# Nanobody variants against a DUF1330 domain-containing protein

The target was a DUF1330 domain-containing protein from *Salinibacterium*.

Target sequence: MIISCCVLFWAHPGLEADLSRYIDTVVDLEIEHGATVRYRGLTDATDDQPLEVHILEFPNEDMLSNFMGDERRVTMDPERQRVIAKIEIMQLTRQPVPAPRAPELPEPELPESELTR

Starting nanobody, numbered sequentially along the chain: EVQLVESGGGVVQPGRSLRLSCAASGFKFLLHAMHWVRQAPGKGLEWIGNIGLYGKTDYNPSLKSLVTISRDDSTNTLYLQMNSLRAEDTAIYYCARTPLFFNGPPGDLNYIDYWGKGTLVTVSS

Predicted complex (target, then binder):
């Protein structure tokens, strides 16, 4: 079962660039463990907003667990604590997006479609 | 097949310390926030605290100075260290799990999806 999540990262003040460099390394490791990073967004971090917002997926719990238990990720914990003020994780369930409405055709001066049918 | 098995309970003298353990199996332990909850005789459930991913802890403010929660993801074991025990700490102590990536109120017991069977701690002279 695919594990989809949104991850929010807050930086300690003044460490925004350091946070993003740390995240570059984490994303590489996530991808090595089979993750798909569907979106990685940077905010202006005003009003206590997170600095980075990610949407990512792991193919299953085993691969997510392998990433979380990877000694390289564990070794990076001091840097994580130094640069990240807060992390929030939300599991996502896919919600269908409605199909786009068909484009409206140019209106003829006469209703041609009714006459040809 | 999710199992949570508490151990380390027993009779202990007031003023002593005690460490409880919870052995977890049947799920990816490192992916879940884990909780300690207790129930004193004749009372309701009291949330003690939790420990989440990356080792972040939250505690019941009334117990924060008396308890420490830790986890060992290599052995799938949750720990509760209790210090300066008093007779009022006599209770059944439960290990509990919340769902994957749970991000709700830390002390809301309605979000717990699995409970251990509990271990009895009796603080008595």
């Amino acid at each position: 079962m695919i594990i989809s999540c949104c991850v929010l990262f807050w930086a300690h003040p003044g460490l925004e660039a350091d946070l993003s460099r740390y995240i570059d390394t984490v994303v590489d490791l996530e991808i090595e463990h089979g993750a798909t990073v569907r979106y990685r967004g940077l905010t202006d971090a005003t009003d206590d907003q997170p600095l980075e917002v990610h949407i990512l997926e792991f193919p299953n719990e085993d691969m997510l667990s392998n990433f979380m238990g990877d000694e390289r990720r564990v070794t990076m914990d001091p840097e994580r604590q130094r640069v990240i003020a807060k992390i929030e994780i939300m599991q996502l369930t896919r919600q269908p997006v409605p199909a786009p409405r068909a484009p409206e055709l140019p209106e003829p001066e006469l209703p041609e479609s009714e006459l040809t049918r | 097949e999710v199992q949570l098995v508490e151990s380390g309970g027993g009779v202990v003298q007031p003023g002593r310390s005690l460490r409880l353990s919870c052995a977890a199996s049947g799920f990816k332990f490192l992916l879940h926030a884990m909780h300690w909850v207790r129930q004193a005789p004749g009372k309701g459930l009291e949330w003690i605290g939790n420990i989440g991913l990356y080792g972040k802890t939250d505690y019941n403010p009334s117990l924060k100075s008396l308890v420490t929660i830790s986890r060992d993801d290599s052995t799938n074991t949750l720990y509760l260290q209790m210090n300066s025990l008093r007779a009022e700490d006599t209770a059944i102590y439960y290990c509990a799990r919340t769902p994957l990536f749970f991000n709700g109120p830390p002390g809301d017991l309605n979000y717990i999806d699995y409970w251990g069977k509990g271990t009895l701690v009796t603080v008595s002279s």

All structures and binding effects described here were predicted by computation, and none was measured.

## Trial 1: Y54K

Y54K, in CDR2, was predicted to be deleterious, so the starting nanobody remained the template, the best design so far. Its Tyr54 had rested against target Met68, Arg80 and Ile87, whereas the lysine variant could not be placed reliably. A positive charge was probably a poor substitute for an aromatic ring beside an arginine and two hydrophobic side chains.

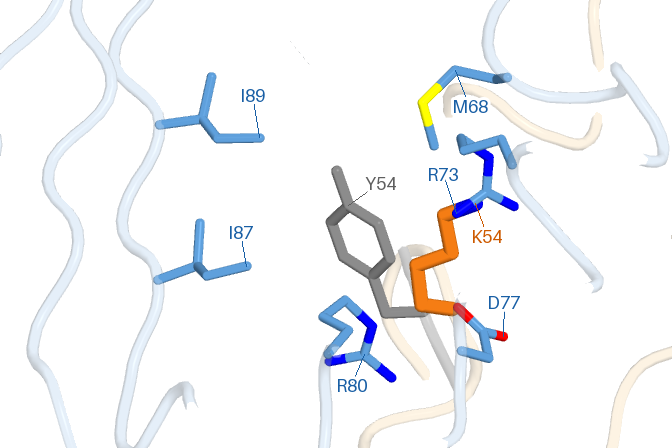
Y54K laid onto the template's pose, with the old side chain gray, the new one orange and target residues, including Met68, Arg80 and Ile87, blue. In every panel, a dashed line is a polar contact in that particular model; some don't hold up in repeat predictions, and the text doesn't count them.

## Trial 2: K56D

The CDR2 charge reversal K56D was predicted to be beneficial and entered the template. Lys56 had made no persistent contact, while Asp56 grazed target Arg80. No salt bridge appeared, so the gain may have reflected a more favorable charge environment near that arginine.

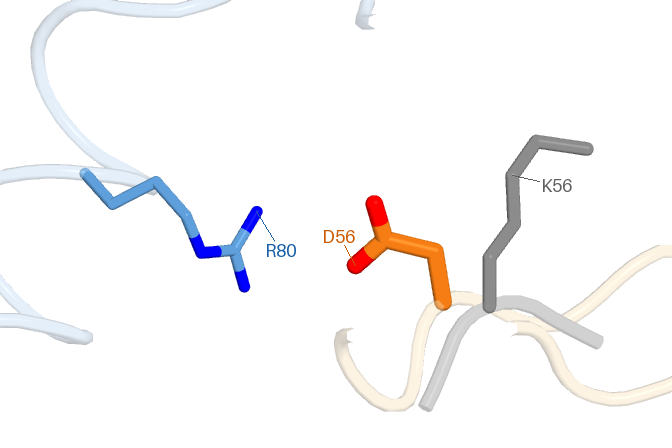
K56D beside target Arg80.

## Trial 3: L30A+Y54R+N103V

Together, L30A+Y54R+N103V were predicted to be strongly deleterious. In the template, Leu30 of CDR1 lay against target Ser65 and Met68, Tyr54 supplemented its packing with a backbone hydrogen bond to target Arg80, and Asn103 of CDR3 brushed target Ile89 and Met90. The variant had no dependable binding geometry. Lost hydrophobic surface and repulsion between arginines were plausible causes, but the edits were not separated.

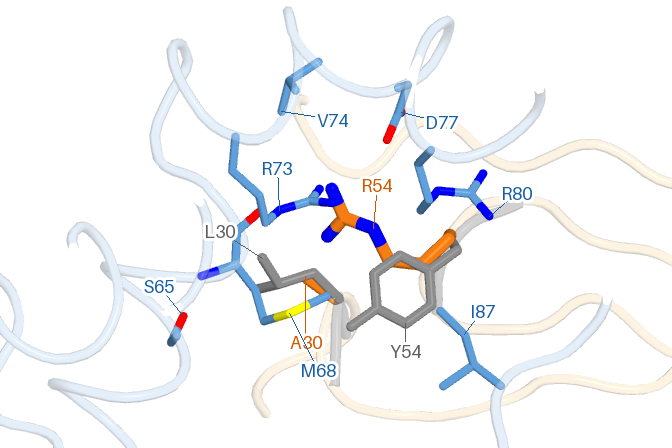
Y54R and L30A laid onto the template's pose, with target Ser65, Met68, Arg80 and Ile87.

## Trial 4: L30Y

A strongly deleterious effect was predicted for L30Y. Leucine had fitted against Ser65 and Met68 on a helical part of the target, but with tyrosine the nanobody's position became uncertain. The larger, rigid ring may have lacked room against the helix.

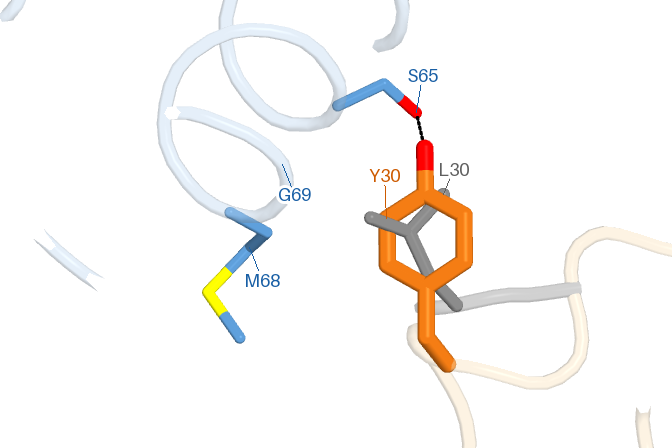
L30Y near target Ser65, Met68 and Gly69.

## Trial 5: K28S+L30G+L100I

The combination K28S+L30G+L100I was predicted to be strongly deleterious. Lys28 in CDR1 had formed a salt bridge with target Asp62, Leu30 had met target Ser65 and Met68, and Leu100 in CDR3 had touched target Ile3. No reliable complex emerged for the variant. Removing a charge and a hydrophobic side chain from the same loop could have been costly, as could the altered branching at position 100.

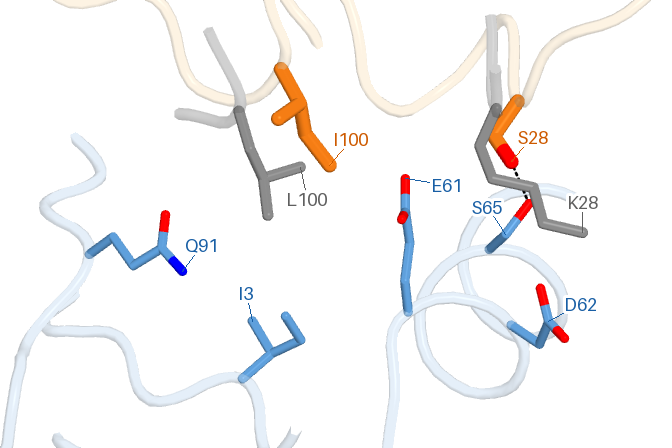
K28S and L100I with target Ile3, Glu61, Asp62 and Ser65.

## Trial 6: L100R+F101L+N103R

The CDR3 edits L100R+F101L+N103R were predicted to be beneficial, and all were carried forward. Leu100 had contacted only target Ile3. Arg100 kept that contact and added a salt bridge to target Glu61 and a hydrogen bond to target Gln91. Arginine suits such a mixed surface because it carries a charged, hydrogen-bonding tip on an aliphatic stem.

Leu101 retained phenylalanine's contacts with target Leu64, Ile89 and Gln91 but lost Ile3, while Arg103 found no lasting partner. Elsewhere, binder Lys28 reached target Glu61, and binder Tyr54 reached target Arg73. The polar bonds of Arg100 offered the likeliest explanation, although this trial could not apportion the gain.

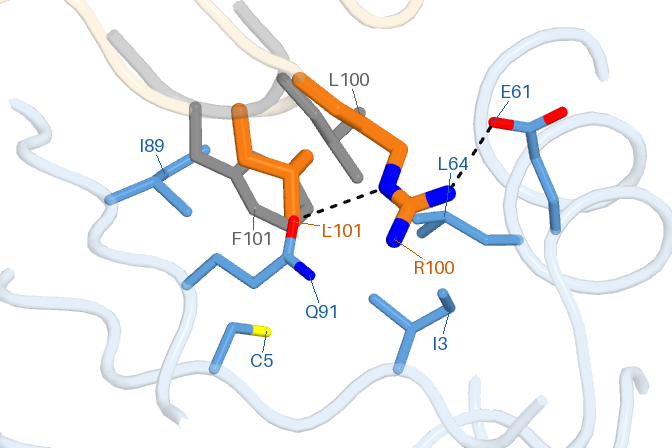
F101L and L100R among target Ile3, Glu61, Leu64, Ile89 and Gln91.

## Trial 7: Y54S

Against the new template, Y54S was predicted to be deleterious. Tyrosine had spanned target Met68, Arg73, Arg80 and Ile87. Serine touched only Arg80, and the backbone hydrogen bond to that residue disappeared. A small polar side chain apparently could not replace the broad surface of the ring.

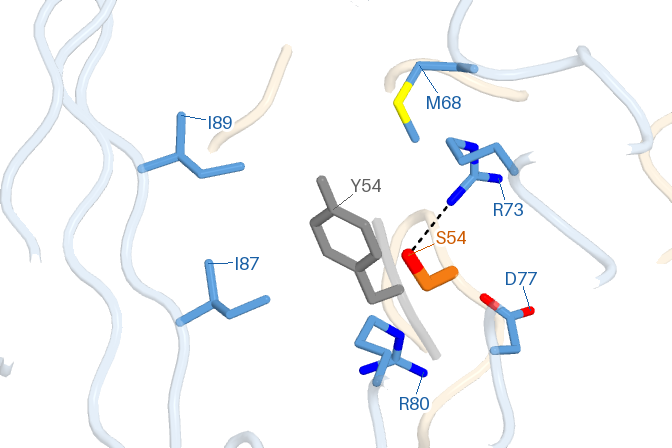
Y54S with target Met68, Arg73, Arg80 and Ile87.

## Trial 8: L30V+L53F+R100H

The prediction for L30V+L53F+R100H was strongly deleterious. Binder Leu30 and Leu53, the latter in CDR2, had both leaned on target Met68, while Arg100 had bonded to target Glu61 and Gln91. The variant's placement was unresolved. Histidine, shorter and mostly uncharged, would be unlikely to preserve the salt bridge, and reshaping both leucines may also have spoiled the fit around Met68.

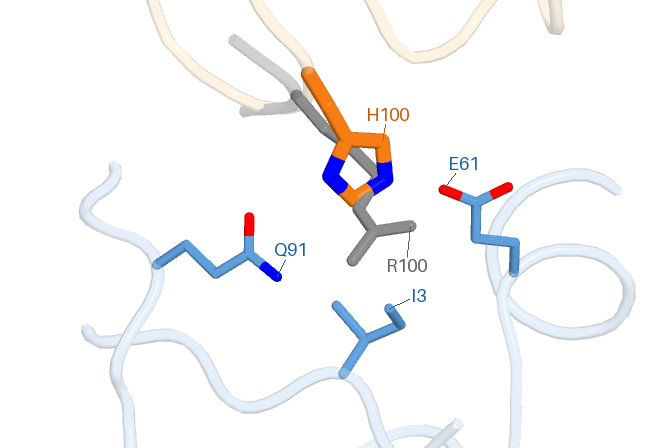
R100H beside target Ile3, Glu61 and Gln91.

## Trial 9: L31F+Y54F+L101Y

Introducing L31F+Y54F+L101Y was predicted to be strongly deleterious. Leu31 in CDR1 had nestled among target Glu61, Leu64, Ser65 and Met68, and binder Leu101 had also contacted Leu64. Aromatic rings at both positions might have crowded this patch, although there was no trustworthy complex to confirm it. The effect of removing the hydroxyl from binder Tyr54 could not be judged separately.

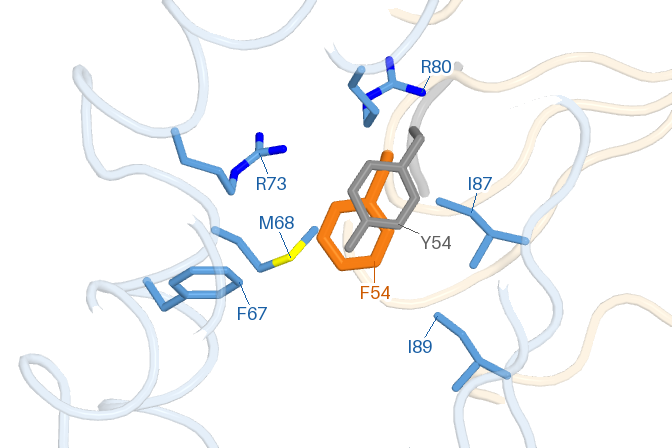
Y54F with target Phe67, Met68, Arg73, Arg80 and Ile87.

## Trial 10: K28S

On its own, K28S was predicted to be strongly deleterious. Lysine had extended along target Glu61 and Ser65 and paired with target Asp62. With the short, uncharged serine, no convincing binding arrangement was found. This template therefore seemed to depend on a positive charge facing the acidic part of the helix.

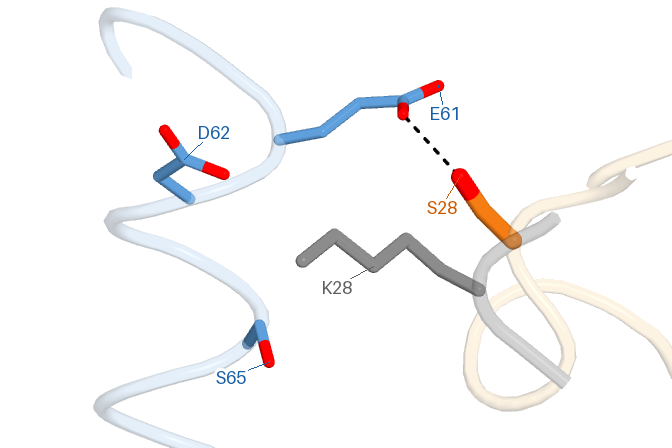
K28S near target Glu61, Asp62 and Ser65.

## Trial 11: L53E

L53E was predicted to be deleterious. Glutamate kept leucine's contact with target Met68 and added a backbone hydrogen bond to target Arg73. Binder Lys28 also gained a salt bridge to target Glu61, and binder Asp56 and Arg103 reached target Ile87. However, Leu31 lost target Ser65, and Tyr54 lost its packing against target Arg73 and Arg80. Those losses, with the cost of placing a carboxylate against methionine, may have outweighed the new bonds.

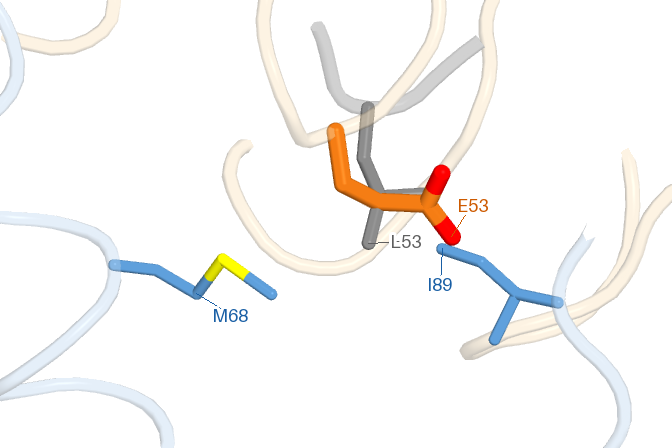
L53E beside target Met68 and Ile89.

## Trial 12: Y54A

A deleterious effect was predicted for Y54A. Alanine preserved the backbone hydrogen bond to target Arg80 and still touched Arg80 and Ile87, but fell short of target Met68 and Arg73. Together with the serine result, this suggested that the reach of the tyrosine side chain mattered even when the hydrogen bond survived.

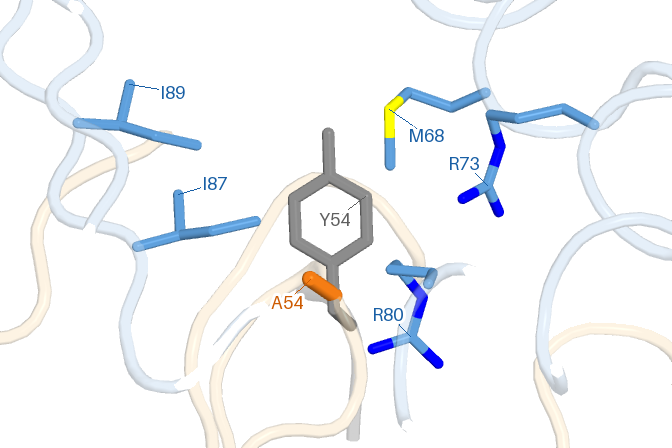
Y54A among target Met68, Arg73, Arg80 and Ile87.

## Trial 13: L31N+Y54T+R100Y

As a group, L31N+Y54T+R100Y were predicted to be strongly deleterious. They replaced the leucine lying against target Leu64 and Met68, the ring reaching from target Met68 to Ile87, and the charge paired with target Glu61. The variant could not be positioned with confidence, perhaps because contacts in all three CDRs were disturbed at once.

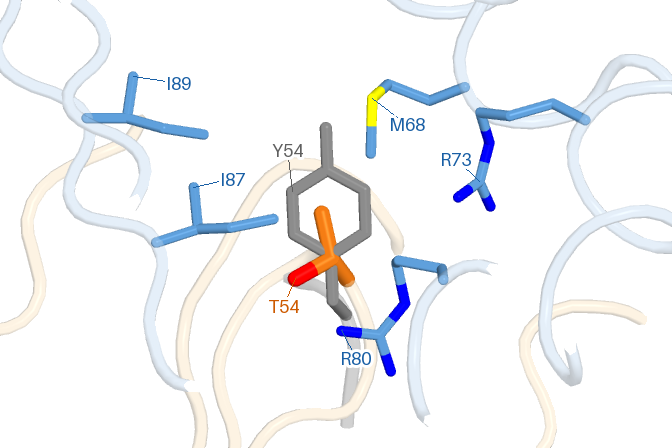
Y54T with target Met68, Arg73, Arg80 and Ile87.

## Trial 14: R100Y

R100Y alone was predicted to be deleterious. Tyrosine lay against target Glu61 and Gln91 but lacked arginine's salt bridge, hydrogen bond and contact with target Ile3. Binder Tyr54 and Leu101 also lost target Arg73 and Ile89, respectively. A new salt bridge from Lys28 to target Glu61 and a hydrogen bond from Asp56 to the backbone of target Ile87 apparently did not compensate.

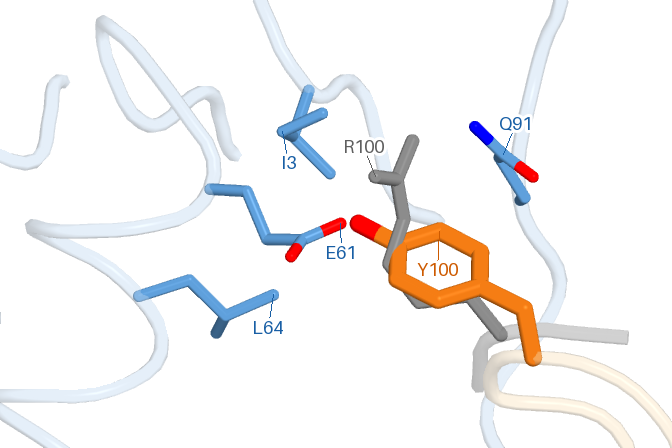
R100Y near target Ile3, Glu61, Leu64 and Gln91.

## Trial 15: L30N

L30N was predicted to be beneficial and joined the template. Leucine had contacted target Met68, whereas asparagine settled against target Ser65 and hydrogen-bonded to both its side chain and its backbone. A compact amide seemed well matched to this polar spot, and binder Leu31, Leu53 and Tyr54 still covered Met68.

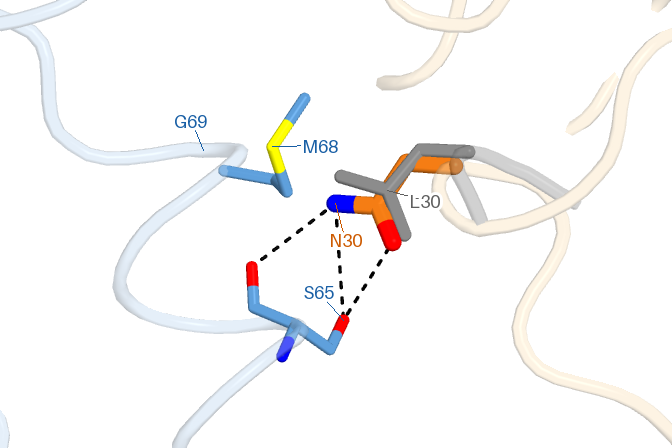
L30N beside target Ser65, Met68 and Gly69.

## Trial 16: R100G

The effect of R100G was predicted to be strongly deleterious. Glycine made no sustained contact, giving up the salt bridge to target Glu61 and the hydrogen bond to target Gln91, and binder Tyr54 lost target Arg73. Binder Asn30 gained target Met68, and Asp56 bonded to target Arg80 and Ile87, without rescuing the design. The result supported a substantial role for Arg100, although greater loop flexibility may have added to the penalty.

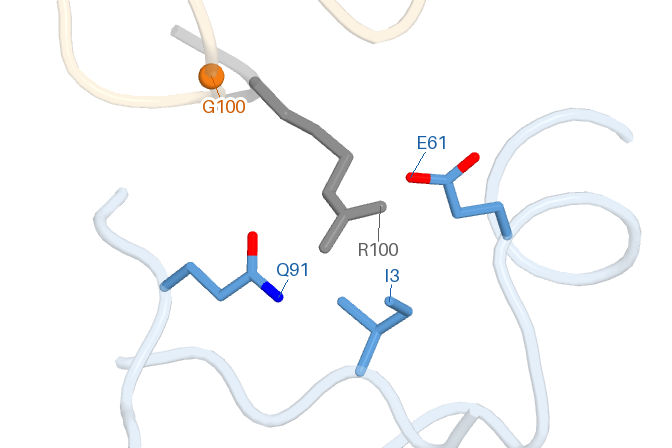
R100G with target Ile3, Glu61 and Gln91.

## Trial 17: N30W

N30W was predicted to be strongly deleterious. It removed the amide that had bonded to target Ser65 and left the binding geometry uncertain. As with tyrosine at this position, a bulky aromatic side chain was probably hard to accommodate against the helix.

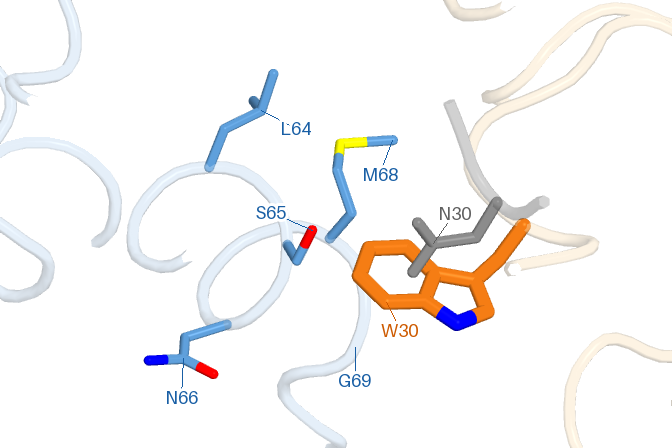
N30W among target Leu64, Ser65, Asn66, Met68 and Gly69.

## Trial 18: K28S+T98G+R100L

In combination, K28S+T98G+R100L were predicted to be neutral, and the template was retained. Ser28 exchanged lysine's salt bridge with target Asp62 for a hydrogen bond to target Glu61. Leu100 only skimmed target Ile3, Glu61 and Gln91, and CDR3 position 98 had no stable contact before or after.

These contacts did not explain why losing both salt bridges was tolerated. Gly98 might have altered the loop, or Asn30, absent when K28S was tried alone, might have reduced the reliance on Lys28. Neither possibility was isolated.

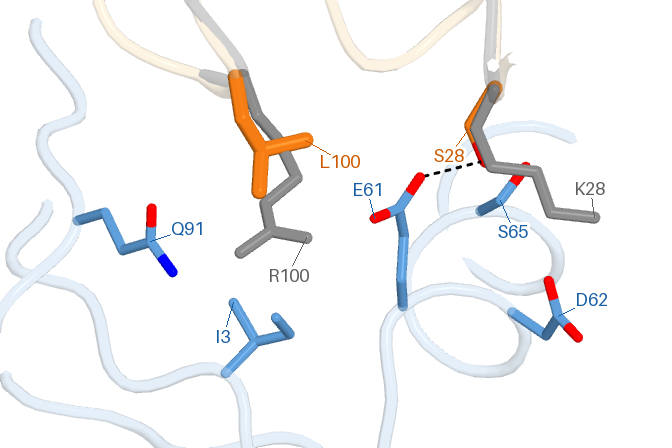
K28S and R100L with target Ile3, Glu61, Asp62, Ser65 and Gln91.

## The final design: L30N+K56D+L100R+F101L+N103R

The best design was the template established in trial 15. It was predicted to be far better than the starting nanobody, with moderate confidence in its modelled interface.

Final sequence: EVQLVESGGGVVQPGRSLRLSCAASGFKFNLHAMHWVRQAPGKGLEWIGNIGLYGDTDYNPSLKSLVTISRDDSTNTLYLQMNSLRAEDTAIYYCARTPRLFRGPPGDLNYIDYWGKGTLVTVSS

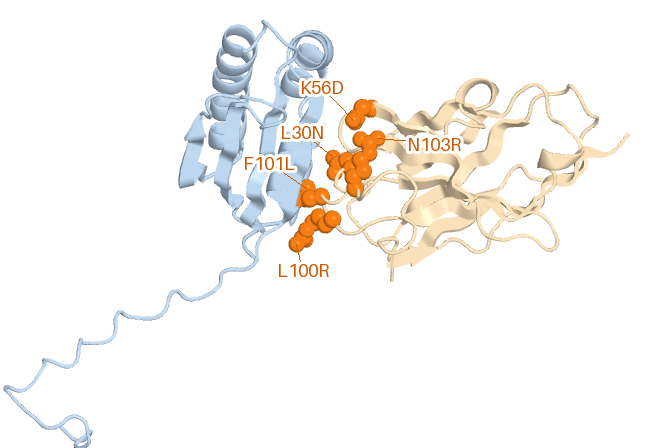
The whole final complex, with the target pale blue, the binder pale orange and side chains that differ from the start as orange spheres.

## What the target wants from a binder

The predictions favored a hydrophobic center, with binder Leu31, Leu53 and Tyr54 around target Met68, and binder Leu101 against target Leu64 and Ile89. Position 54 did best with its large aromatic side chain, since lysine, serine and alanine each fared worse. Leucine was preferred to glutamate at position 53. Evidence for the leucines at 31 and 101 was less direct, because those positions changed only in combinations.

Around this center, the predictions favored complementary polar groups on the binder: Lys28 facing target Asp62, Asn30 bonding to target Ser65, Arg100 engaging target Glu61 and Gln91, and Asp56 near target Arg80. They disfavored bulky rings at position 30, lysine at 54 or 56, and the isolated removal of the long, positive side chain at 28 or 100. That last preference appeared to depend on context, since one combination lost both charges with little predicted change.